Interviewer: The target is a probable 2-phosphosulfolactate phosphatase from Kosmotoga: MKIDVFLSPLNSPKTLEVAVGIDVLRATSTIVTALANGATAIIPASSLGEARKIKRKNPAVLLAGEREGFKLPDFDLGNSPFEFFDVKGKEIVITTSNGTKLINFLKDSRYLYIASFLNISAVAMEIQKLEPSELGIGCAGSGGEVGLEDVLCAGALIKFLLSSNPDLELTDSALIALELFNRYGGEIEKTMSTIASHGRKLIMKGFEKDVHFCAKIDLFSTVPVYREGKIVRNDL

The starting binder is a nanobody: QLQLVESGGGLVQAGGSMRLSCAASGTVPIFKMGWHRQAPGKQRELVAKISAYFATYDDSVKGRFTISRDNTKNTVYLQMNSLKVEDTAVYYCAAQVPGPSDEYYWGQGTQVTVSS

The two are predicted to dock like this:
């Protein structure tokens, strides 16, 4: 298996055999949490206008998202994972600054899985079952810059896959992600809250509890998958 | 169905070492595996658990016990070093399957006795 890591989304979409999308703070952590708590689907919207249009056509959906870290006045939910524990049976439209860009970057891939620290072992197990020839891991970043927390999570995934298959071929970007996890993998919460720039910014905006929650490892066994405009549970 | 079979228990002197093994049989995917223990007259308590590659330890065993997992064999190991008399208990293997609840499957247990 050859593994590549996109440290941030490229300008052109990628079509891969298997892709994994990572936005630890907060979009993919929120999506994993929502689906683990019984949401039926997550619909990524490219803009506020598109999200509002979907809500108008189907008022039963929940409208979720953020700009500059906080919920908009006409939205039902923000992008804090804690808002997504009571969503059983709900379809949710989500729009975020970085998470939607990540999904648009990877959505043409044959398989697109959604990962965070919350479900990372379950994602690794799914990839091992598929036995792909190539794997691409996309990191959302923040504001066009690399996010330390996303690359750290990509490194965790690579570390798990290596322990089951030591003959993996890593690109330089994949090796960078692995080495970041080797250095910081024993202190993920501290790294996200005190070193990662996006984690520090979220704490300054009053989202310290979200940063701590998103640092939890293997809280959920849910593996979200993108299918035809929606993110749903990959039923076993 | 999932069945768990522990091995490796017995009698050991304080300061000694012991390795426990637990093999899972069945076709159900396993999310987490771990070890719990129950001393006489006490409630069963977590010792260590491991997902694919992340281990969690109770503070009383941290630095002395090491949990490891062979995902290809669905087998978990507990290496116990620097054993103390208070480590005397029945040790139970546990496995958590993927799902909406914290449903655990349990082994029958293996006795560990640490003598002074």
């Amino acid at each position: 298996m050859k593994i590549d890591v996109f440290l941030s989304p490229l300008n052109s979409p990628k079509t891969l055999e298997v892709a994994v999308g990572i936005d630890v703070l907060r979009a993919t952590s929120t999506i994993v949490t929502a689906l683990a708590n019984g949401a039926t689907a997550i619909i990524p919207a490219s803009s506020l206008g598109e999200a509002r249009k979907i809500k108008r056509k189907n008022p039963a959906v929940l409208l979720a998202g953020e700009r500059e870290g906080f919920k908009l006045p006409d939205f039902d939910l923000g992008n804090s994972p804690f808002e997504f524990f009571d969503v059983k049976g709900k379809e949710i439209v989500i729009t975020t600054s970085n998470g939607t860009k990540l999904i648009n970057f990877l959505k043409d891939s044959r398989y697109l899985y959604i990962a965070s620290f919350l479900n990372i072992s379950a994602v690794a197990m799914e990839i091992q079952k598929l036995e792909p020839s190539e794997l691409g891991i996309g990191c959302a970043g923040s504001g066009g810059e690399v996010g330390l927390e996303d690359v750290l999570c990509a490194g965790a995934l690579i570390k798990f896959l290596l322990s089951s298959n030591p003959d993996l071929e890593l690109t330089d970007s994949a090796l960078i992600a692995l080495e970041l996890f080797n250095r910081y993998g024993g202190e993920i919460e501290k790294t996200m809250s005190t070193i990662a720039s996006h984690g520090r910014k979220l704490i300054m905006k009053g989202f310290e509890k979200d940063v701590h929650f998103c640092a939890k490892i293997d809280l959920f066994s849910t593996v979200p998958v993108y299918r035809e405009g929606k993110i749903v549970r990959n039923d076993l | 169905q999932l069945q768990l079979v522990e091995s490796g228990g017995g009698l050991v002197q304080a300061g000694g070492s012991m390795r426990l093994s637990c093999a899972a049989s069945g076709t159900v995917p396993i999310f987490k595996m771990g070890w719990h223990r129950q001393a006489p007259g006490k409630q069963r308590e977590l010792v260590a658990k491991i997902s694919a590659y992340f281990a969690t330890y109770d503070d009383s065993v941290k630095g002395r016990f090491t949990i490891s997992r062979d995902n290809t064999k669905n087998t978990v190991y507990l290496q116990m070093n620097s054993l103390k008399v208070e480590d005397t208990a029945v040790y139970y293997c546990a496995a958590q399957v993927p799902g909406p609840s914290d449903e655990y499957y349990w082994g029958q247990g293996t006795q560990v006795t640490v003598s002074s």

Designer: All structures and binding effects here are computed, and would take experiments to confirm.

Interviewer: Numbering each chain sequentially, how does the binder mutant with proline 98 to leucine, glycine 99 to tyrosine and proline 100 to glutamate, all in CDR3, compare with the start?

Designer: The start has no reliable pose to show contacts. The mutant is predicted to outperform it and becomes the reference. Leu98 rests on target Ala122 and Met125. Tyr99 hydrogen-bonds to target Glu126 and Ser221 and lies against Val223 and residues 234 to 236, while binder Glu100 grazes target Ser221. The larger side chains probably supply missing contact surface.

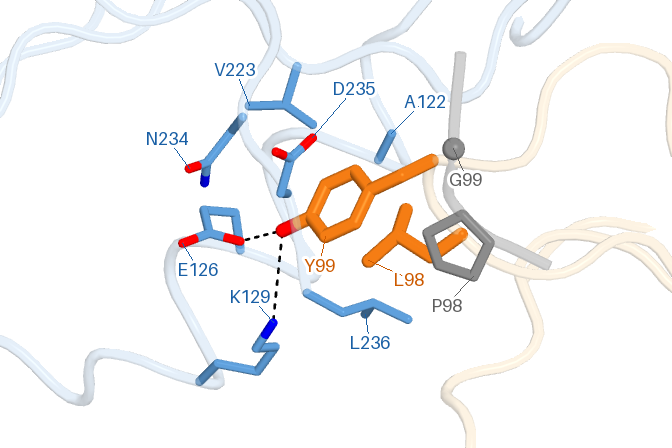
Glycine 99 to tyrosine and proline 98 to leucine, old binder overlaid on the new pose, with old side chains gray, new ones orange and target residues, including Ala122 and Glu126, blue. Throughout, dashed lines are the polar contacts of just the one model drawn; the text goes by what most predictions agree on, which may be fewer bonds.

Interviewer: Do phenylalanine 31 to tyrosine in CDR1, plus serine 51 to arginine and tyrosine 53 to histidine in CDR2, strengthen or weaken the complex?

Designer: Phe31 nestles among target Ser121, Ala122, Asp218, Phe220 and Ser221. Binder Ser51 hydrogen-bonds to target Asp218, and Tyr53 meets target Lys159, Phe160 and Phe181. The edits greatly weaken the modelled complex, leaving no dependable pose. The added hydroxyl and bulky arginine may crowd the site.

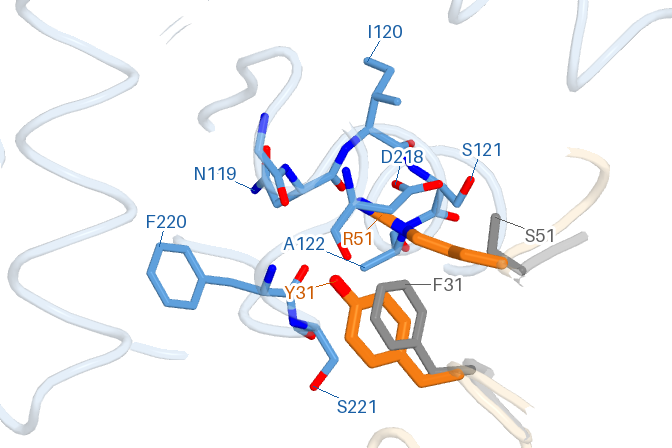
Phenylalanine 31 to tyrosine and serine 51 to arginine, overlaid on the reference pose near target Ser121 and Asp218.

Interviewer: Would valine 97 to leucine and serine 101 to aspartate, in CDR3, hurt binding?

Designer: Both old residues brush target Ser221, and Ser101 also skims target Ala36 and Thr222. The edits are actually predicted to help, giving a new reference. Leu97 remains marginal, but Asp101 sits against target Phe220 and hydrogen-bonds to Ser221 and Thr222. A carboxylate accepts hydrogen bonds well, which may explain the gain, though neither edit is tested alone.

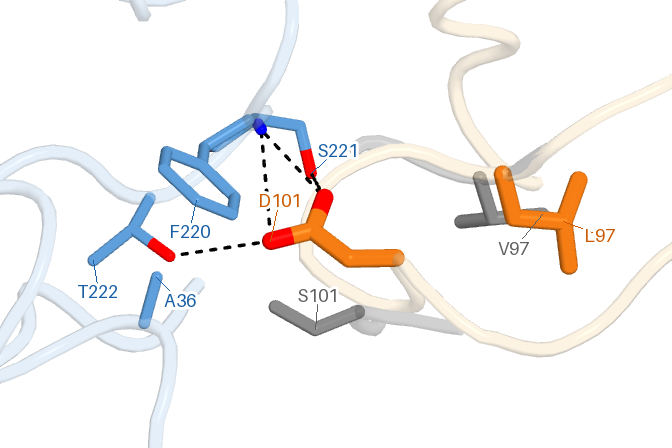
Serine 101 to aspartate and valine 97 to leucine, with target Phe220, Ser221 and Thr222.

Interviewer: With phenylalanine 31 to glycine and tyrosine 53 to histidine, does the nanobody bind more tightly?

Designer: Phe31 occupies its niche by target Phe220, and Tyr53 now leans only on target Phe160. Predicted binding is far weaker, with no trustworthy placement. Glycine would leave the ring's space empty, though histidine may contribute.

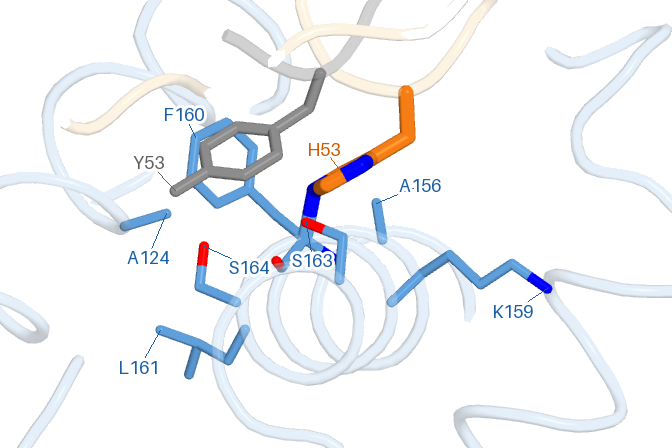
Tyrosine 53 to histidine, with target Lys159 and Phe160.

Interviewer: Would tyrosine 53 to valine with aspartate 101 to serine improve our hit?

Designer: Tyr53 touches target Phe160, while Asp101 bonds to target Ser221 and Thr222. The prediction is a large setback, without a settled pose. An earlier reference docks with Ser101, so losing the carboxylate is probably only part of it; valine may be too short.

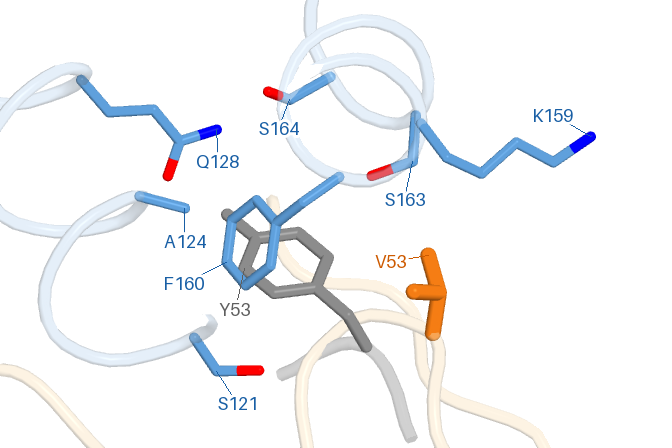
Tyrosine 53 to valine, with target Phe160 and Ser163.

Interviewer: Classify phenylalanine 31 to threonine with serine 51 to tyrosine: enhancing, neutral or detrimental?

Designer: Both old residues contact target Ser121 and Asp218, the serine through hydrogen bonds. The computed effect is strongly detrimental, and no clear binding mode emerges. Threonine may underfill one space while tyrosine overfills its neighbor.

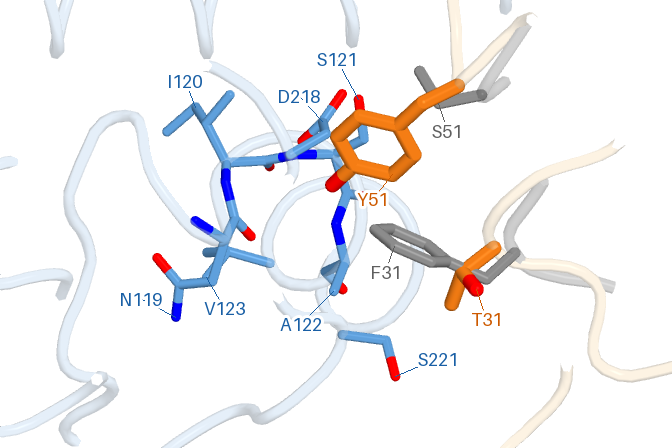
Phenylalanine 31 to threonine and serine 51 to tyrosine, overlaid on the reference pose near target Ser121 and Asp218.

Interviewer: How does phenylalanine 31 to arginine with tyrosine 53 to aspartate compare with the reference?

Designer: The rings lie against target Phe220 and Phe160, respectively. The mutant is expected to fall far short, and its position is uncertain. Burying charges where aromatic rings sat is probably costly.

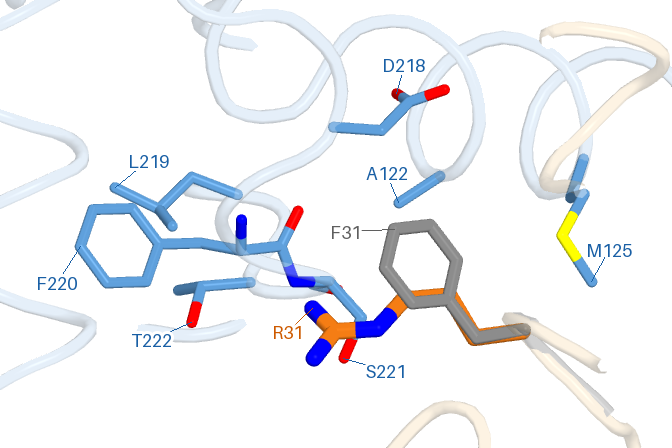
Phenylalanine 31 to arginine, overlaid on the reference pose near target Asp218 and Phe220.

Interviewer: Do phenylalanine 31 to methionine and tyrosine 53 to tryptophan strengthen or weaken the complex?

Designer: They replace the same rings beside target Phe220 and Phe160. They sharply weaken it in the prediction, with no credible docking. Both replacements are hydrophobic, so shape seems to matter too.

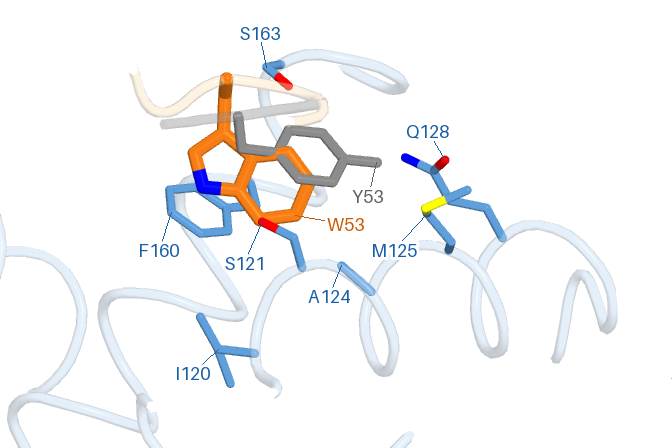
Tyrosine 53 to tryptophan, overlaid on the reference pose near target Met125 and Phe160.

Interviewer: Would tyrosine 53 to glutamate and aspartate 101 to valine hurt how the binder sticks?

Designer: Tyr53 covers target Phe160, and Asp101 engages target Ser221 and Thr222. Yes, they're predicted to hurt badly, leaving the pose unresolved. Valine's side chain cannot hydrogen-bond, and glutamate likely suits an aromatic neighbor poorly.

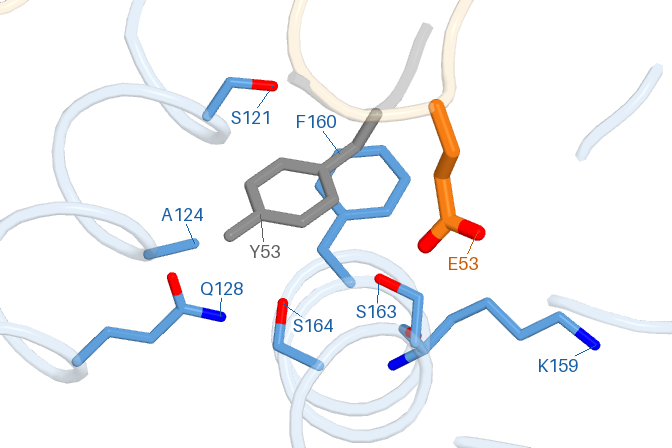
Tyrosine 53 to glutamate, overlaid on the reference pose near target Lys159 and Phe160.

Interviewer: Does the mutant with phenylalanine 54 to methionine, in CDR2, and leucine 98 to threonine bind more tightly?

Designer: Phe54 contacts target Ile217, and Leu98 target Ala122 and Met125. No, modelled binding is much weaker, with no convincing arrangement. Two nonpolar contacts are altered together, so either could be responsible.

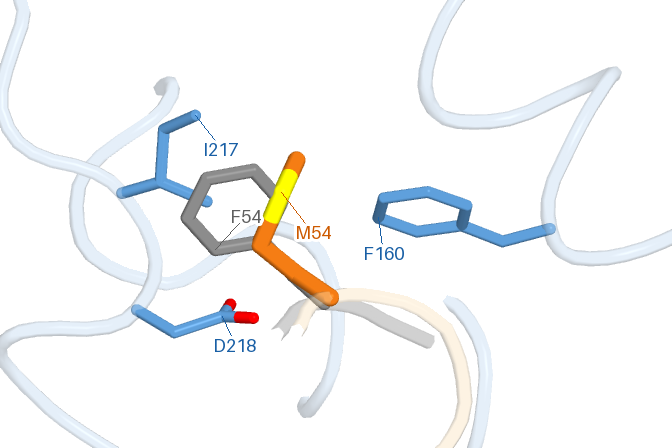
Phenylalanine 54 to methionine, overlaid on the reference pose near target Phe160 and Ile217.

Interviewer: Would switching to phenylalanine 31 to isoleucine with aspartate 101 to arginine be an improvement?

Designer: Both old residues press against target Phe220 and Ser221. No, it's a major predicted setback, and the binder cannot be placed reliably. Branched isoleucine may fit the ring's space poorly, and arginine replaces a short acceptor with a long donor.

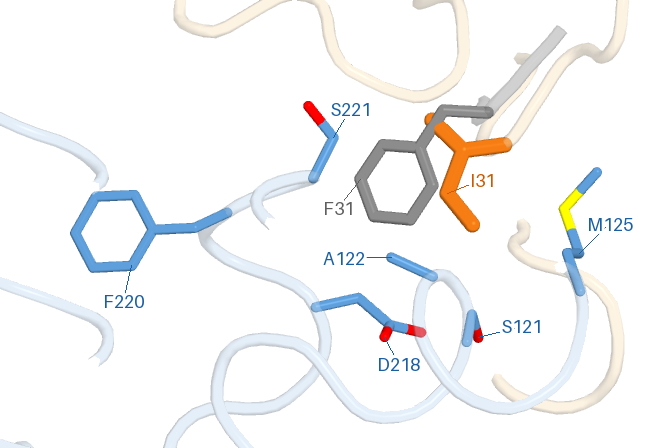
Phenylalanine 31 to isoleucine, with target Ala122, Phe220 and Ser221.

Interviewer: Is lysine 32 to alanine in CDR1, with glutamate 103 to valine in CDR3, enhancing, neutral or detrimental?

Designer: Lys32 touches target Asp218 and hydrogen-bonds to its backbone; binder Glu103 has no lasting contact. The pair is computed to be enhancing and joins the reference. Neither new residue holds the target, but binder Leu97, Tyr99 and Glu100 gain backbone hydrogen bonds to target Ser221. The benefit may be indirect, letting CDR3 settle closer.

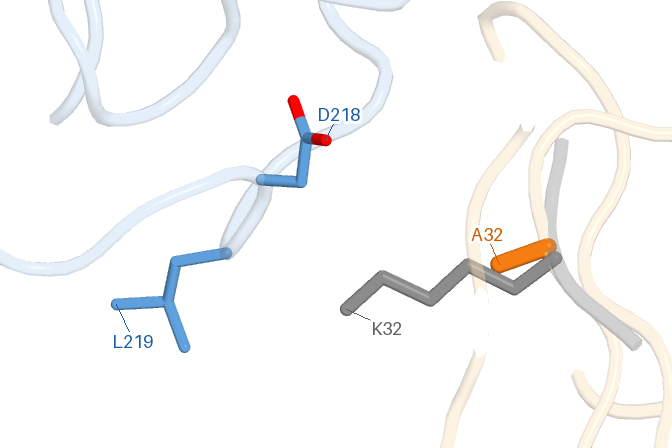
Lysine 32 to alanine, with target Asp218 and Leu219.

Interviewer: How does combining phenylalanine 31 to tyrosine, leucine 97 to glutamine and aspartate 101 to leucine compare with that reference?

Designer: All three old residues contact target Ser221, the leucine through its backbone. Predicted affinity falls far short, with no well-defined pose. Losing aspartate's hydrogen bonds or crowding the ring's niche could each explain it.

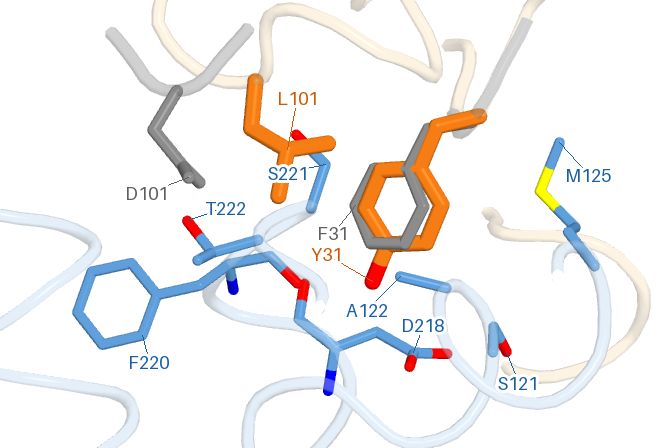
Phenylalanine 31 to tyrosine and aspartate 101 to leucine, overlaid on the reference pose near target Phe220, Ser221 and Thr222.

Interviewer: Do phenylalanine 31 to lysine and, in CDR2, lysine 49 to aspartate strengthen or weaken the complex?

Designer: Phe31 abuts target Asp218, whose backbone accepts a hydrogen bond from binder Lys49. They're expected to weaken it severely, and the docking becomes uncertain. Aspartate cannot donate that bond and may repel target Asp218, while lysine probably replaces the ring poorly.

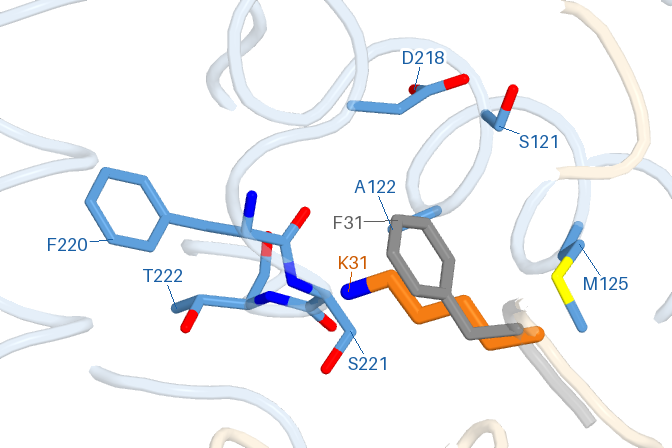
Phenylalanine 31 to lysine, overlaid on the reference pose near target Asp218 and Phe220.

Interviewer: Would tyrosine 99 to lysine and glutamate 100 to aspartate hurt?

Designer: Tyr99 hydrogen-bonds to target Glu126 and Lys129 and lies along Val223 and the target's tail. Both old residues bond to target Ser221 through their backbones. Yes, the pair is predicted to hurt, so the reference stays. Those backbone bonds survive, and Lys99 forms a salt bridge with target Glu126, but it also approaches target Lys129. Repulsion and the lost ring may outweigh the bridge.

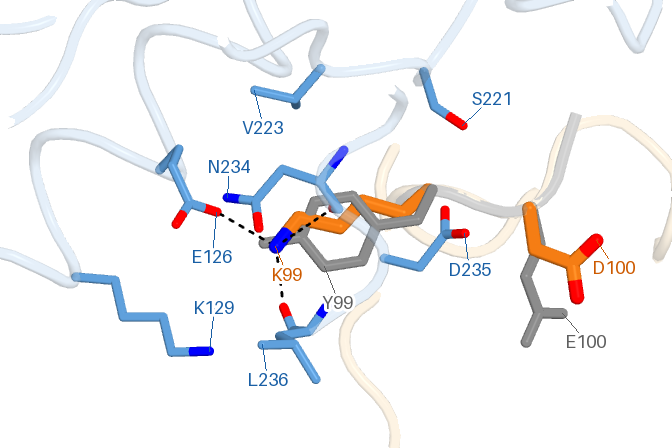
Tyrosine 99 to lysine and glutamate 100 to aspartate, with target Glu126, Lys129 and Ser221.

Interviewer: With tyrosine 53 to isoleucine and, in CDR3, aspartate 102 to glycine, is binding tighter?

Designer: Tyr53 rests on target Phe160, and Asp102 just grazes target Ala36. Yes, modelled binding is tighter, and both edits stay. Ile53 contacts target Lys159 and Phe160, Gly102 makes no persistent contact, and binder Ser51 loses its packing against target Asp218. Isoleucine may fit that helix better, or glycine may relax CDR3.

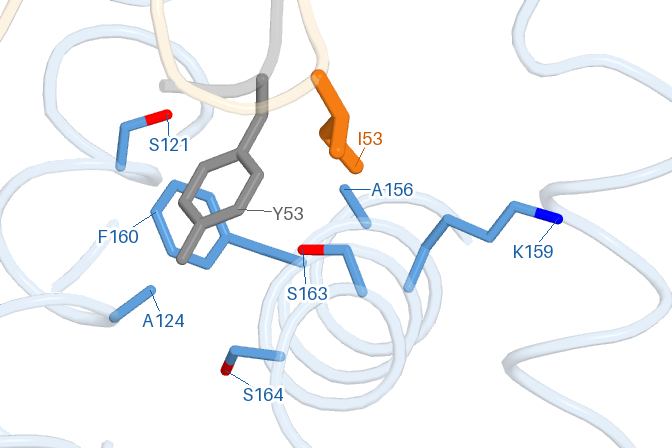
Tyrosine 53 to isoleucine, with target Lys159 and Phe160.

Interviewer: Which design is best overall?

Designer: That last mutant, predicted to bind far better than the start, with a confidently modelled interface: QLQLVESGGGLVQAGGSMRLSCAASGTVPIFAMGWHRQAPGKQRELVAKISAIFATYDDSVKGRFTISRDNTKNTVYLQMNSLKVEDTAVYYCAAQLLYEDGVYYWGQGTQVTVSS

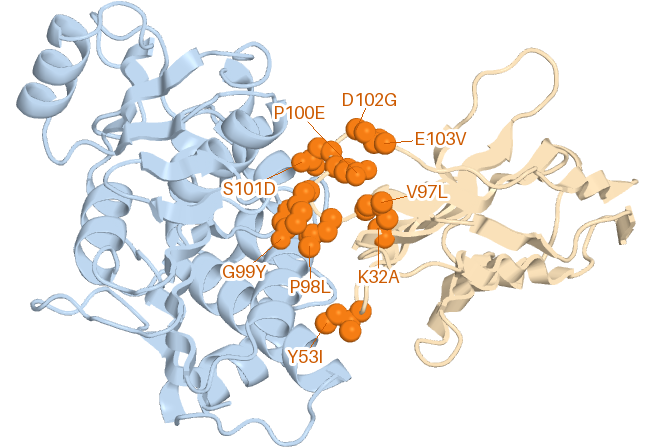
The whole final complex, target pale blue and binder pale orange, with side chains that differ from the start as orange spheres.

Interviewer: What does this target want from a binder?

Designer: The predictions favor nonpolar side chains against its helices: Leu98 on target Ala122 and Met125, Ala52 and Ile53 on target Phe160, and Phe54 among target Ile120, Ala156, Phe181 and the nearby Ile217. Binder Phe31 bridges a helix and the target's loop around Phe220. Every mutant replacing it fares far worse, although each carries other edits.

That loop appears to want hydrogen bonds: Lys49 and a small Ser51 for target Asp218, and the CDR3 backbone plus Asp101 for target Ser221 and Thr222. At binder position 99, a neutral tyrosine serves both target Glu126 and Lys129.

The predictions argue against charges replacing the rings at binder positions 31, 53 and 99, bulk at 51, and losing the carboxylate at 101. Since edits always come in combination, each preference remains an inference.